User: A lysine sits among threonines and small hydrophobic residues on the strands of this target, a TonB C-terminal domain-containing protein from Burkholderiaceae. What does a nanobody need to bind there?

The target sequence: MAKGSGKIRARYPTKIMRKLIASTAALTLTLTGCAQPRHPDTRIDCLIQAPAYPLLSREHGETGTAAVKATVDADGRLISVTIAHSSGHTKLDEAALAAMRGSTCKPLYKGGERVPFTFTQPYRFALGEQSPLHPQ

The starting nanobody: QVQLQESGGGLVQAGGSLRLSCVASGRSFSNFFSVWFRQAPGKERKFVAAIFLDNTWYAESVKGRFTISRDNAKNTVHLQMNSLKPEDTAVYYCHSDGSFSDPDYWGKGTQVTVSS

Co-folded model of the target and the binder:
Amino acid sequence: MAKGSGKIRARYPTKIMRKLIASTAALTLTLTGCAQPRHPDTRIDCLIQAPAYPLLSREHGETGTAAVKATVDADGRLISVTIAHSSGHTKLDEAALAAMRGSTCKPLYKGGERVPFTFTQPYRFALGEQSPLHPQ
Amino acid sequence: QVQLQESGGGLVQAGGSLRLSCVASGRSFSNFFSVWFRQAPGKERKFVAAIFLDNTWYAESVKGRFTISRDNAKNTVHLQMNSLKPEDTAVYYCHSDGSFSDPDYWGKGTQVTVSS
Repeated sequence: MAKGSGKIRARYPTKIMRKLIASTAALTLTLTGCAQPRHPDTRIDCLIQAPAYPLLSREHGETGTAAVKATVDADGRLISVTIAHSSGHTKLDEAALAAMRGSTCKPLYKGGERVPFTFTQPYRFALGEQSPLHPQ
Repeated sequence: QVQLQESGGGLVQAGGSLRLSCVASGRSFSNFFSVWFRQAPGKERKFVAAIFLDNTWYAESVKGRFTISRDNAKNTVHLQMNSLKPEDTAVYYCHSDGSFSDPDYWGKGTQVTVSS
């Protein structure tokens, strides 16, 4: 079976249909170019979940930025989440990983094809009024 | 630092086969997201194949003809290219981890020319 989603059709099934040229004898329209429309190129588009600040980290004044690397398959599913650069605190790193695991991504299109990709997301943990979860 | 070196390109008749290799130095390929791209003259780089852990992906135009694989012991990613067509003529680039826009994670490329 060919890669990608099936033959996606417009709301009206007059263009995206069977690949066969209909060979009707009399008064039919000639069907030409039954190929599926190519999907335009897109950008990485993920809905990134915010991390929860761990209580003990907050109490101990732990701050920093964890850089989390995510790998996304061609269907937009996250298949790997790892620490690319530690915040310096294990609990903050774990919170960043959990937040990324709860995030979702759309498929990425290049040249009409869905392609897998990787990206790195910084998660900043700071104390004070900059976080709605940690008003100080 | 990771440095990538492609090899195995050359001139081949249509219907023939080539095997490309991408060798990393400095760091292990295991657990790296690795991709082959190709670029014909005057065209954009286009996705060919990718491998990550036990997962592989292929562009529709090469599916069934090309196979990507990894040899962790040799720190090498391979692209086996069978049933080559003139349309496969391009410079083939290896990319491993990092942003697609970061030149430090691209190889220098290897030329593949398929004559009819």

Reply: The structures here are modelled, so read every effect on binding as a prediction rather than a measurement. Numbering runs sequentially along each chain, without an antibody scheme.

That lysine is target K69, which forms a salt bridge with D97 in the binder's CDR3. Binder aromatics cover the nearby surface: F33 in CDR1, F47 in the framework, and F52 and W57 in CDR2.

User: The first trial pairs binder swaps A50L and W57I. What happens?

Reply: In CDR2, A50 grazes target P116, while W57 lies against target D73, I79 and P116. Predicted binding is much weaker, and the variant has no reliable placement. Losing the broad ring or crowding position 50 could be responsible, but the pair doesn't separate them. The starting nanobody remains the working design.

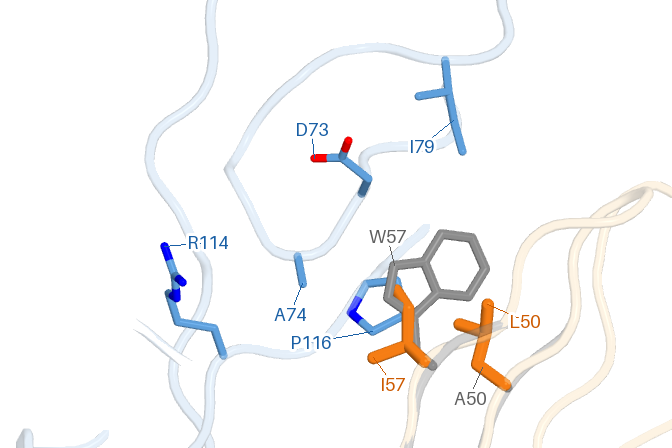
A50L and W57I are overlaid on the earlier pose near target D73, I79 and P116, with old side chains gray, new ones orange and target residues blue. Throughout, dashed lines are the polar contacts of just the one model drawn; the text counts only contacts that most of the models share.

User: What about F52P?

Reply: The binder's F52 rests on target T71 and S80. The proline variant is a poorer predicted binder and is set aside. Its pose is uncertain, but proline probably removes useful ring packing and may also constrain the loop.

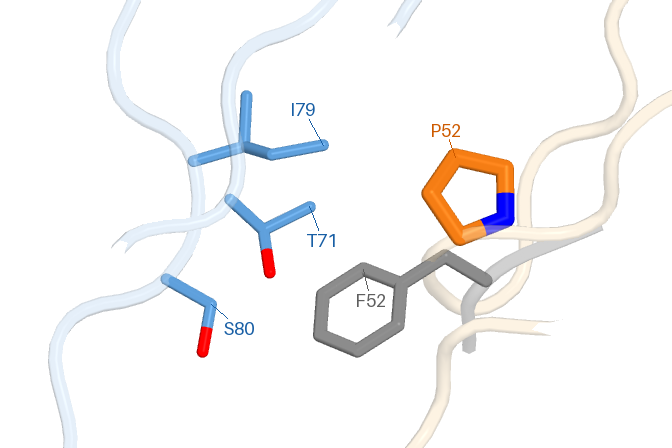
F52P is shown beside target T71, I79 and S80.

User: And F52N at the same position?

Reply: This again replaces the ring over target T71 and S80. The modelled interaction gets much weaker, with no dependable pose. A small polar amide seems unable to stand in for a flat nonpolar face, so F52 stays.

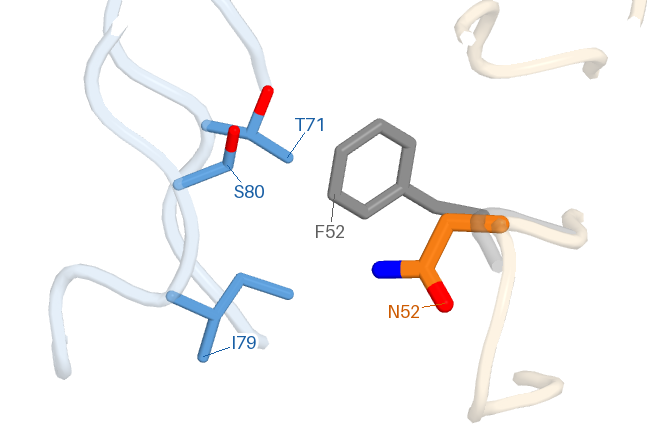
F52N is laid onto the earlier pose by target T71, I79 and S80.

User: How does N55E fare?

Reply: N55, in CDR2, only brushes target I79. Glutamate is strongly disfavored by the calculation and is dropped. There is no trustworthy placement to inspect, though a negative charge may sit badly beside hydrophobic I79 and near the target's acidic D73.

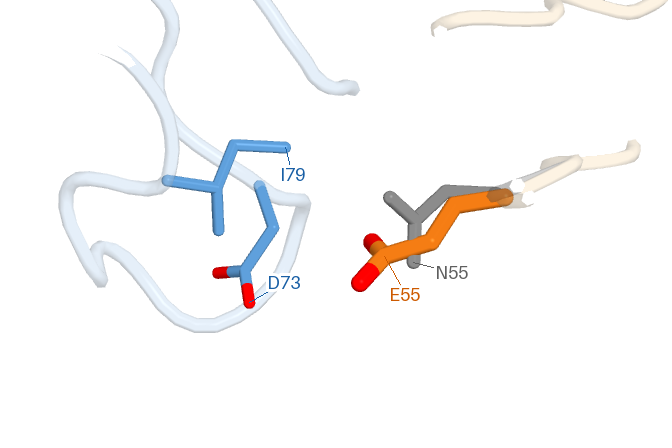
N55E is overlaid on the earlier pose near target D73 and I79.

User: What do G98D and S99I do together?

Reply: Neither original CDR3 residue has a consistent contact with the target. With the pair, predicted binding is much stronger, and this becomes the working design.

The pose shifts. D98 makes a backbone hydrogen bond to target K69, and I99 makes one to target T82 while packing against it. Binder F33 gains packing on target T71, binder D97 on K69, and binder F100 on T82. Branched isoleucine suits an extended backbone, and replacing glycine reduces flexibility, so the loop may settle better along the strands. Neither swap can take the credit alone.

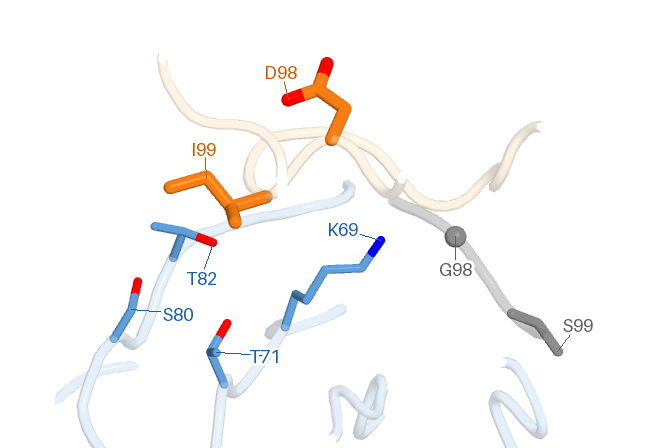
G98D and S99I appear by target K69 and T82, with the old binder laid onto the new pose.

User: What comes of W57Y?

Reply: The tryptophan still spans target D73, I79 and P116. Tyrosine makes a far poorer predicted binder, with no settled pose, and W57 is retained. Being aromatic is apparently not enough, and this patch may need the breadth of tryptophan's fused rings.

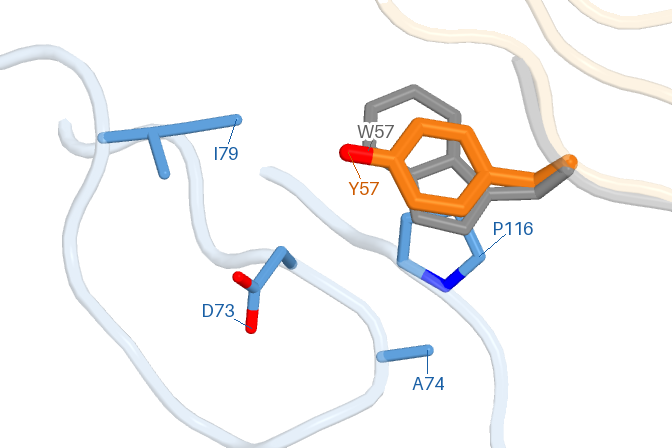
W57Y is laid onto the earlier pose beside target D73, I79 and P116.

User: And F52T?

Reply: In the working design, F52 covers target I79 as well as T71 and S80. The modelled interaction gets far weaker with threonine, so the swap is discarded. No clear pose emerges, but the short side chain probably cannot cover the same surface.

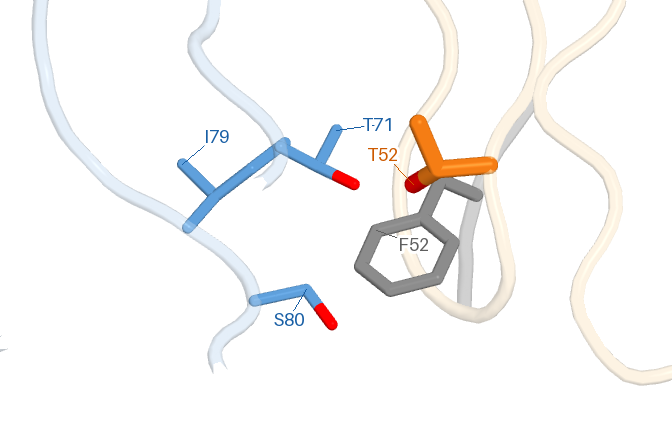
F52T is shown with target T71, I79 and S80.

User: What does F33K do in CDR1?

Reply: F33 nestles against target T71, P116, F117 and T118. Predicted binding is much weaker with lysine, and F33 stays. The variant cannot be placed reliably. It plausibly loses ring packing while forcing a charge into an uncharged patch.

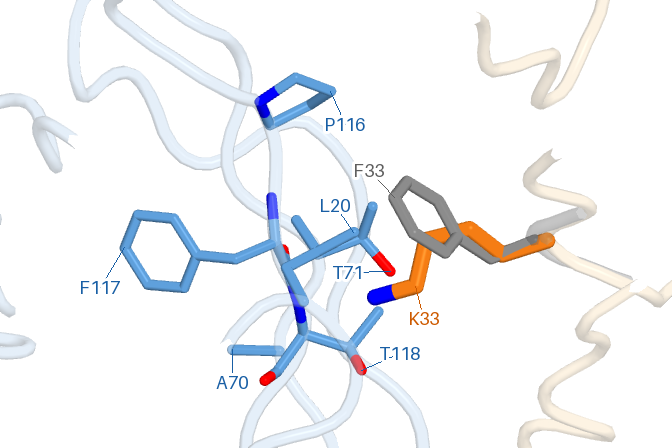
F33K is overlaid on the earlier pose among target T71, P116, F117 and T118.

User: How about F52Y?

Reply: This adds a hydroxyl to the ring lying on target T71, I79 and S80. The swap is heavily disfavored by the calculation and is not kept. In a shifted pose, Y52 still packs against T71 and S80 and hydrogen bonds to S80, but it loses I79. Accommodating the hydroxyl may cost more in fit than the new bond returns.

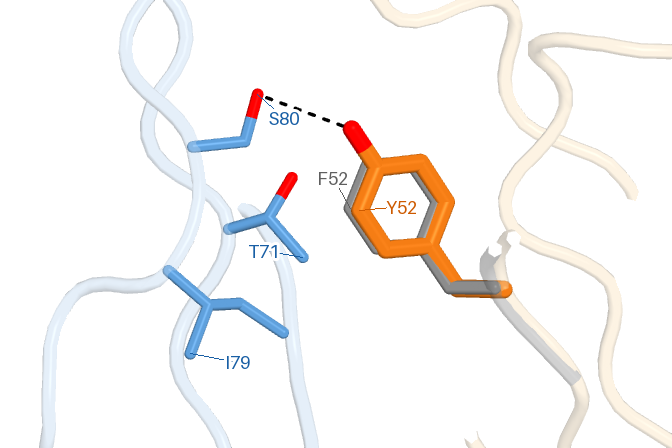
F52Y is drawn beside target T71, I79 and S80.

User: What happens with N55Y?

Reply: The asparagine makes only glancing contact with target I79. The tyrosine variant is a better predicted binder and becomes the working design. The pose adjusts, and Y55 now lies against I79. A ring likely offers that hydrophobic side chain a surface that neither asparagine nor glutamate provides.

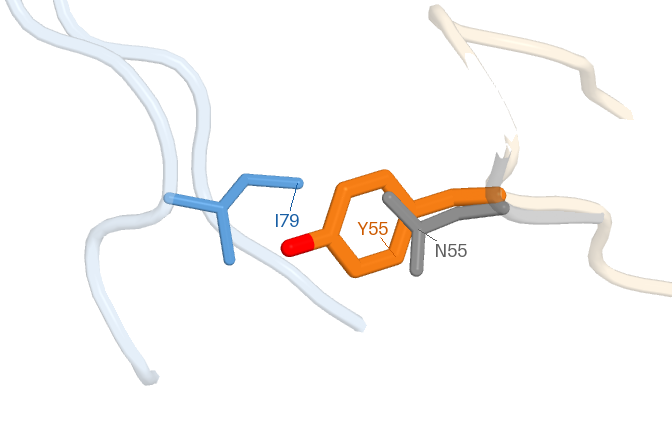
N55Y is shown next to target I79.

User: And L53R, also in CDR2?

Reply: L53 has no lasting contact with the target. The modelled interaction gets stronger, so R53 is carried forward. The pose moves again, yet the arginine only skims target I79 and S80. Such light contacts don't explain the gain.

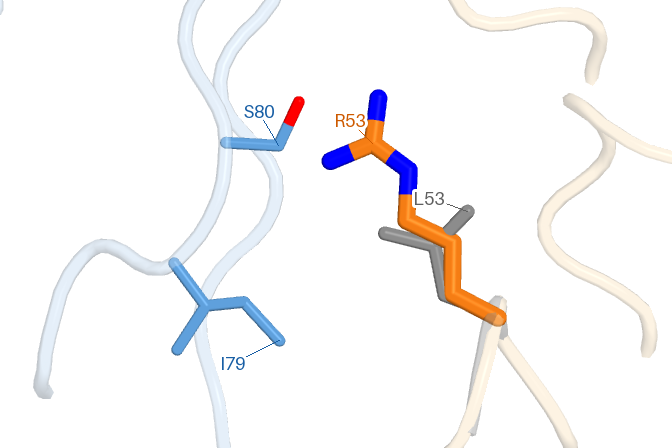
L53R appears near target I79 and S80.

User: What about D102L with P103D?

Reply: In CDR3, D102 lightly touches target A67, K69, A84 and T120, and P103 has no regular partner. The pair is favored by the calculation and joins the working design.

L102 packs against target H85, while D103 just reaches target K69. A close approach between like charges, binder K46 and target R38, also disappears. Better nonpolar packing and less repulsion may both contribute, though the share of each swap is unknown.

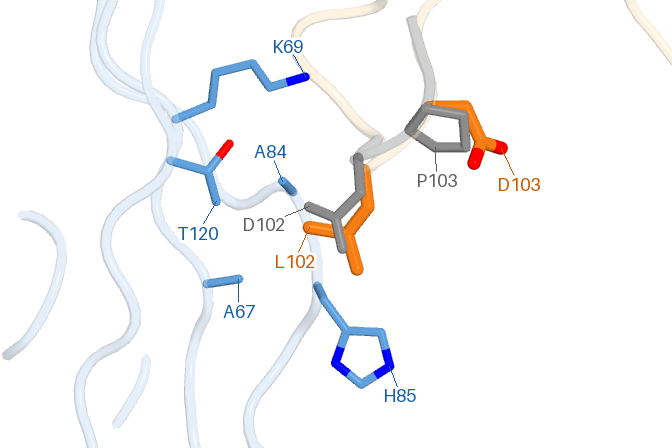
D102L and P103D are shown with target A67, K69, A84, H85 and T120.

User: How do F52H and S101L fare together?

Reply: F52 sits on target T71, I79 and S80, and S101 in CDR3 has a backbone hydrogen bond to target K69. Predicted binding is far weaker, so neither swap is kept.

H52 holds on to T71 and S80 but loses I79. L101 preserves the backbone bond, and binder L102 picks up target A84. The smaller, more polar histidine is the likelier cause, given the other swaps at 52, but S101L cannot be cleared.

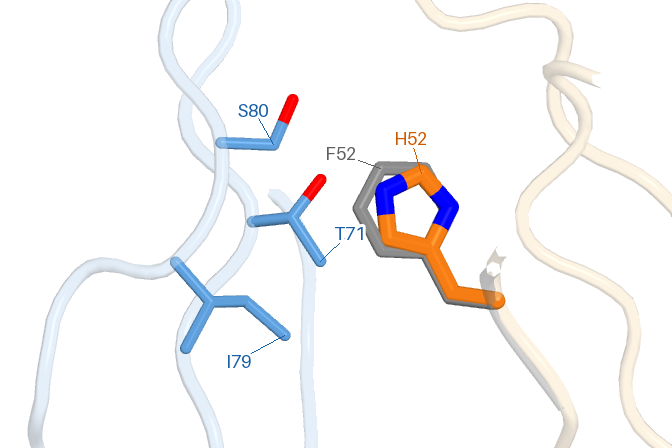
F52H appears by target T71, I79 and S80, with the old binder laid onto the new pose.

User: What does D97Q do?

Reply: D97 packs against target K69, forms the salt bridge with it, and hydrogen bonds to target T118. Predicted binding is about the same, and the working design keeps D97.

Q97 hydrogen bonds to both K69 and T118 and rests against T118, while binder L102 adds packing on target A84. Neutral hydrogen bonding seems able to replace the salt bridge in this design.

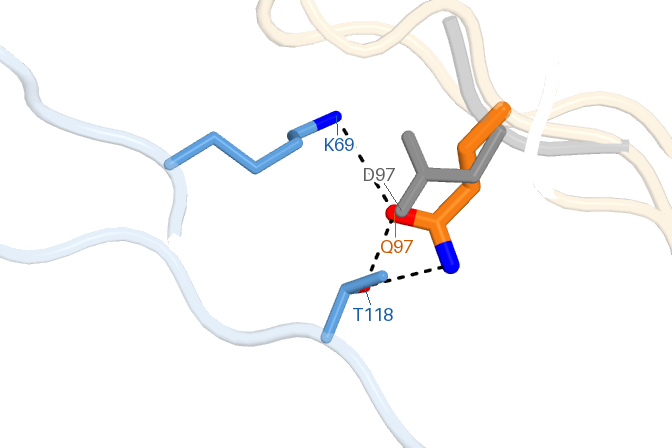
D97Q is drawn with target K69 and T118.

User: And I99V?

Reply: I99 lies against target K69 and T82, with a backbone hydrogen bond to T82. The modelled interaction is essentially unchanged, so I99 stays. Valine keeps all those contacts, and binder L102 again gains target A84. Isoleucine's extra carbon appears to matter little.

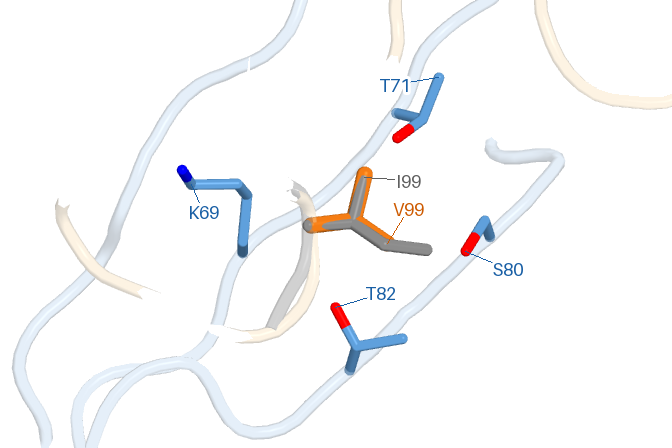
I99V is shown beside target K69 and T82.

User: What comes of W57Q plus D97Y?

Reply: W57 covers target D73, I79 and P116, while D97 engages target K69 and T118. This variant is a much poorer predicted binder and is set aside. It has no convincing pose. Losing tryptophan would fit the earlier results at 57, but a bulky ring at 97 could also interfere.

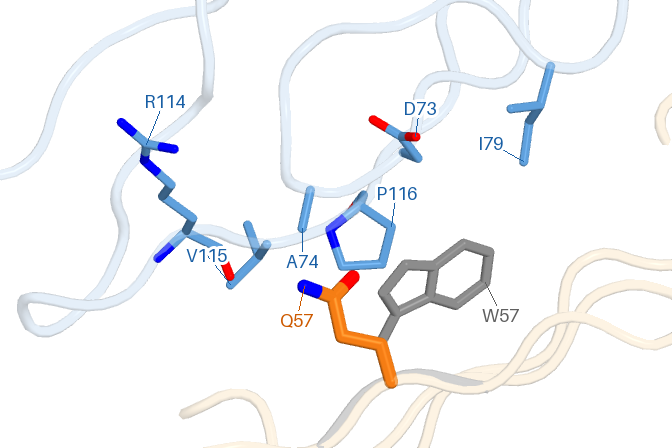
W57Q is overlaid on the earlier pose near target D73, I79 and P116.

User: And D97Y paired with S101N?

Reply: Both original residues engage target K69, D97 by its salt bridge and S101 by a backbone hydrogen bond, and D97 also bonds to target T118. The pair is strongly disfavored by the calculation, leaving the working design as it is.

The placement is unreliable. Tyrosine may crowd the polar contacts around K69 where glutamine fits, but without a trial of D97Y alone, that remains a guess.

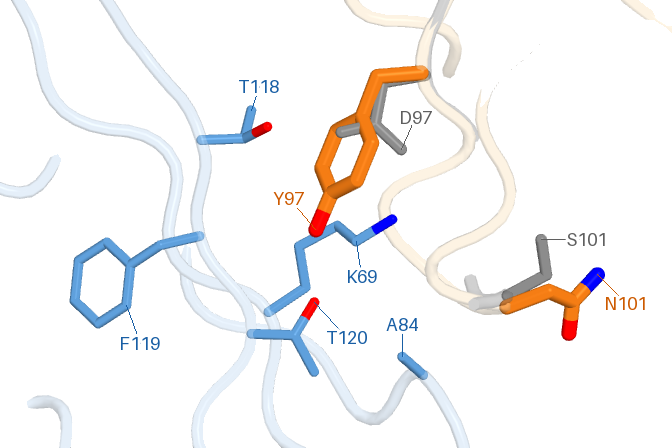
D97Y and S101N are laid onto the earlier pose by target K69, A84, T118 and T120.

User: What about I99Y?

Reply: The isoleucine rests on target K69 and T82 and has its backbone bond to T82. With tyrosine, the modelled interaction gets much weaker, and the swap is dropped.

Y99 packs against target S80 and T82 and hydrogen bonds to S80, but the K69 packing and the backbone bond are gone. Binder L102 also trades target H85 for T120. The large ring probably pulls CDR3 out of an arrangement that isoleucine and valine both allow.

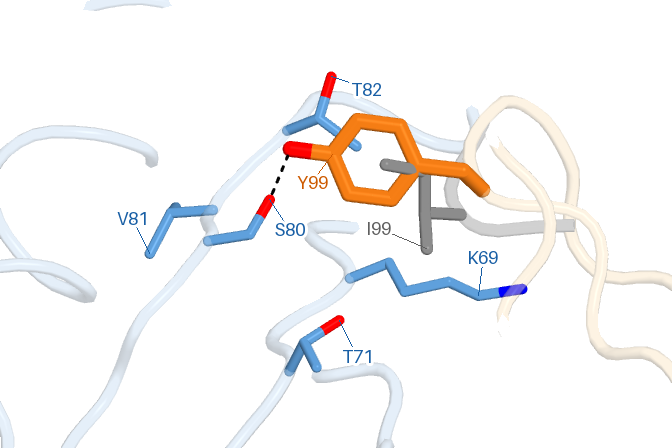
I99Y appears by target K69, S80 and T82, with the old binder laid onto the new pose.

User: Which design comes out best overall?

Reply: It is the working design carrying L53R, N55Y, G98D, S99I, D102L and P103D. Its predicted binding is far stronger than the starting nanobody's, and its interface is modelled with confidence.

Its sequence: QVQLQESGGGLVQAGGSLRLSCVASGRSFSNFFSVWFRQAPGKERKFVAAIFRDYTWYAESVKGRFTISRDNAKNTVHLQMNSLKPEDTAVYYCHSDDIFSLDDYWGKGTQVTVSS

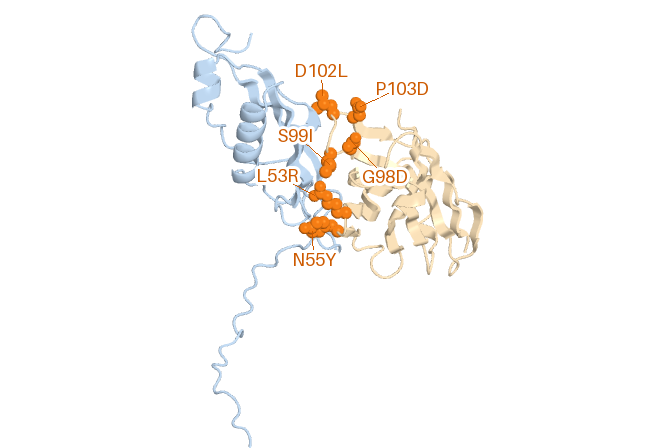
The whole final complex shows the target in pale blue and the binder in pale orange, with side chains that differ from the start as orange spheres.

User: So what does this target want from a binder?

Reply: The predictions favor aromatic packing over target T71, I79, S80 and P116, with phenylalanine at binder positions 33 and 52, tryptophan at 57 and tyrosine at 55. Arginine at 53 is favored over leucine for unclear reasons. In the framework, binder F47 rests on target V115 and P116, binder E60 has a backbone hydrogen bond to target E113, and binder E44 sits near the like-charged target D41, but no trial tests these.

Along target K69 and T82, the predictions favor a CDR3 held by backbone hydrogen bonds at binder positions 98, 99 and 101. They support a compact branched residue at 99, either isoleucine or valine, and a polar partner for K69 at 97, either aspartate or glutamine. Binder D98, D103 and the L102 that meets target H85 are favored only as members of paired swaps.

The calculations argue against replacing binder F52 or W57, even with another aromatic, and against lysine at 33, glutamate at 55, and tyrosine at 99 or possibly 97. They also caution against trading existing packing for a hydrogen bond to target S80, since both variants that do so are much poorer predicted binders.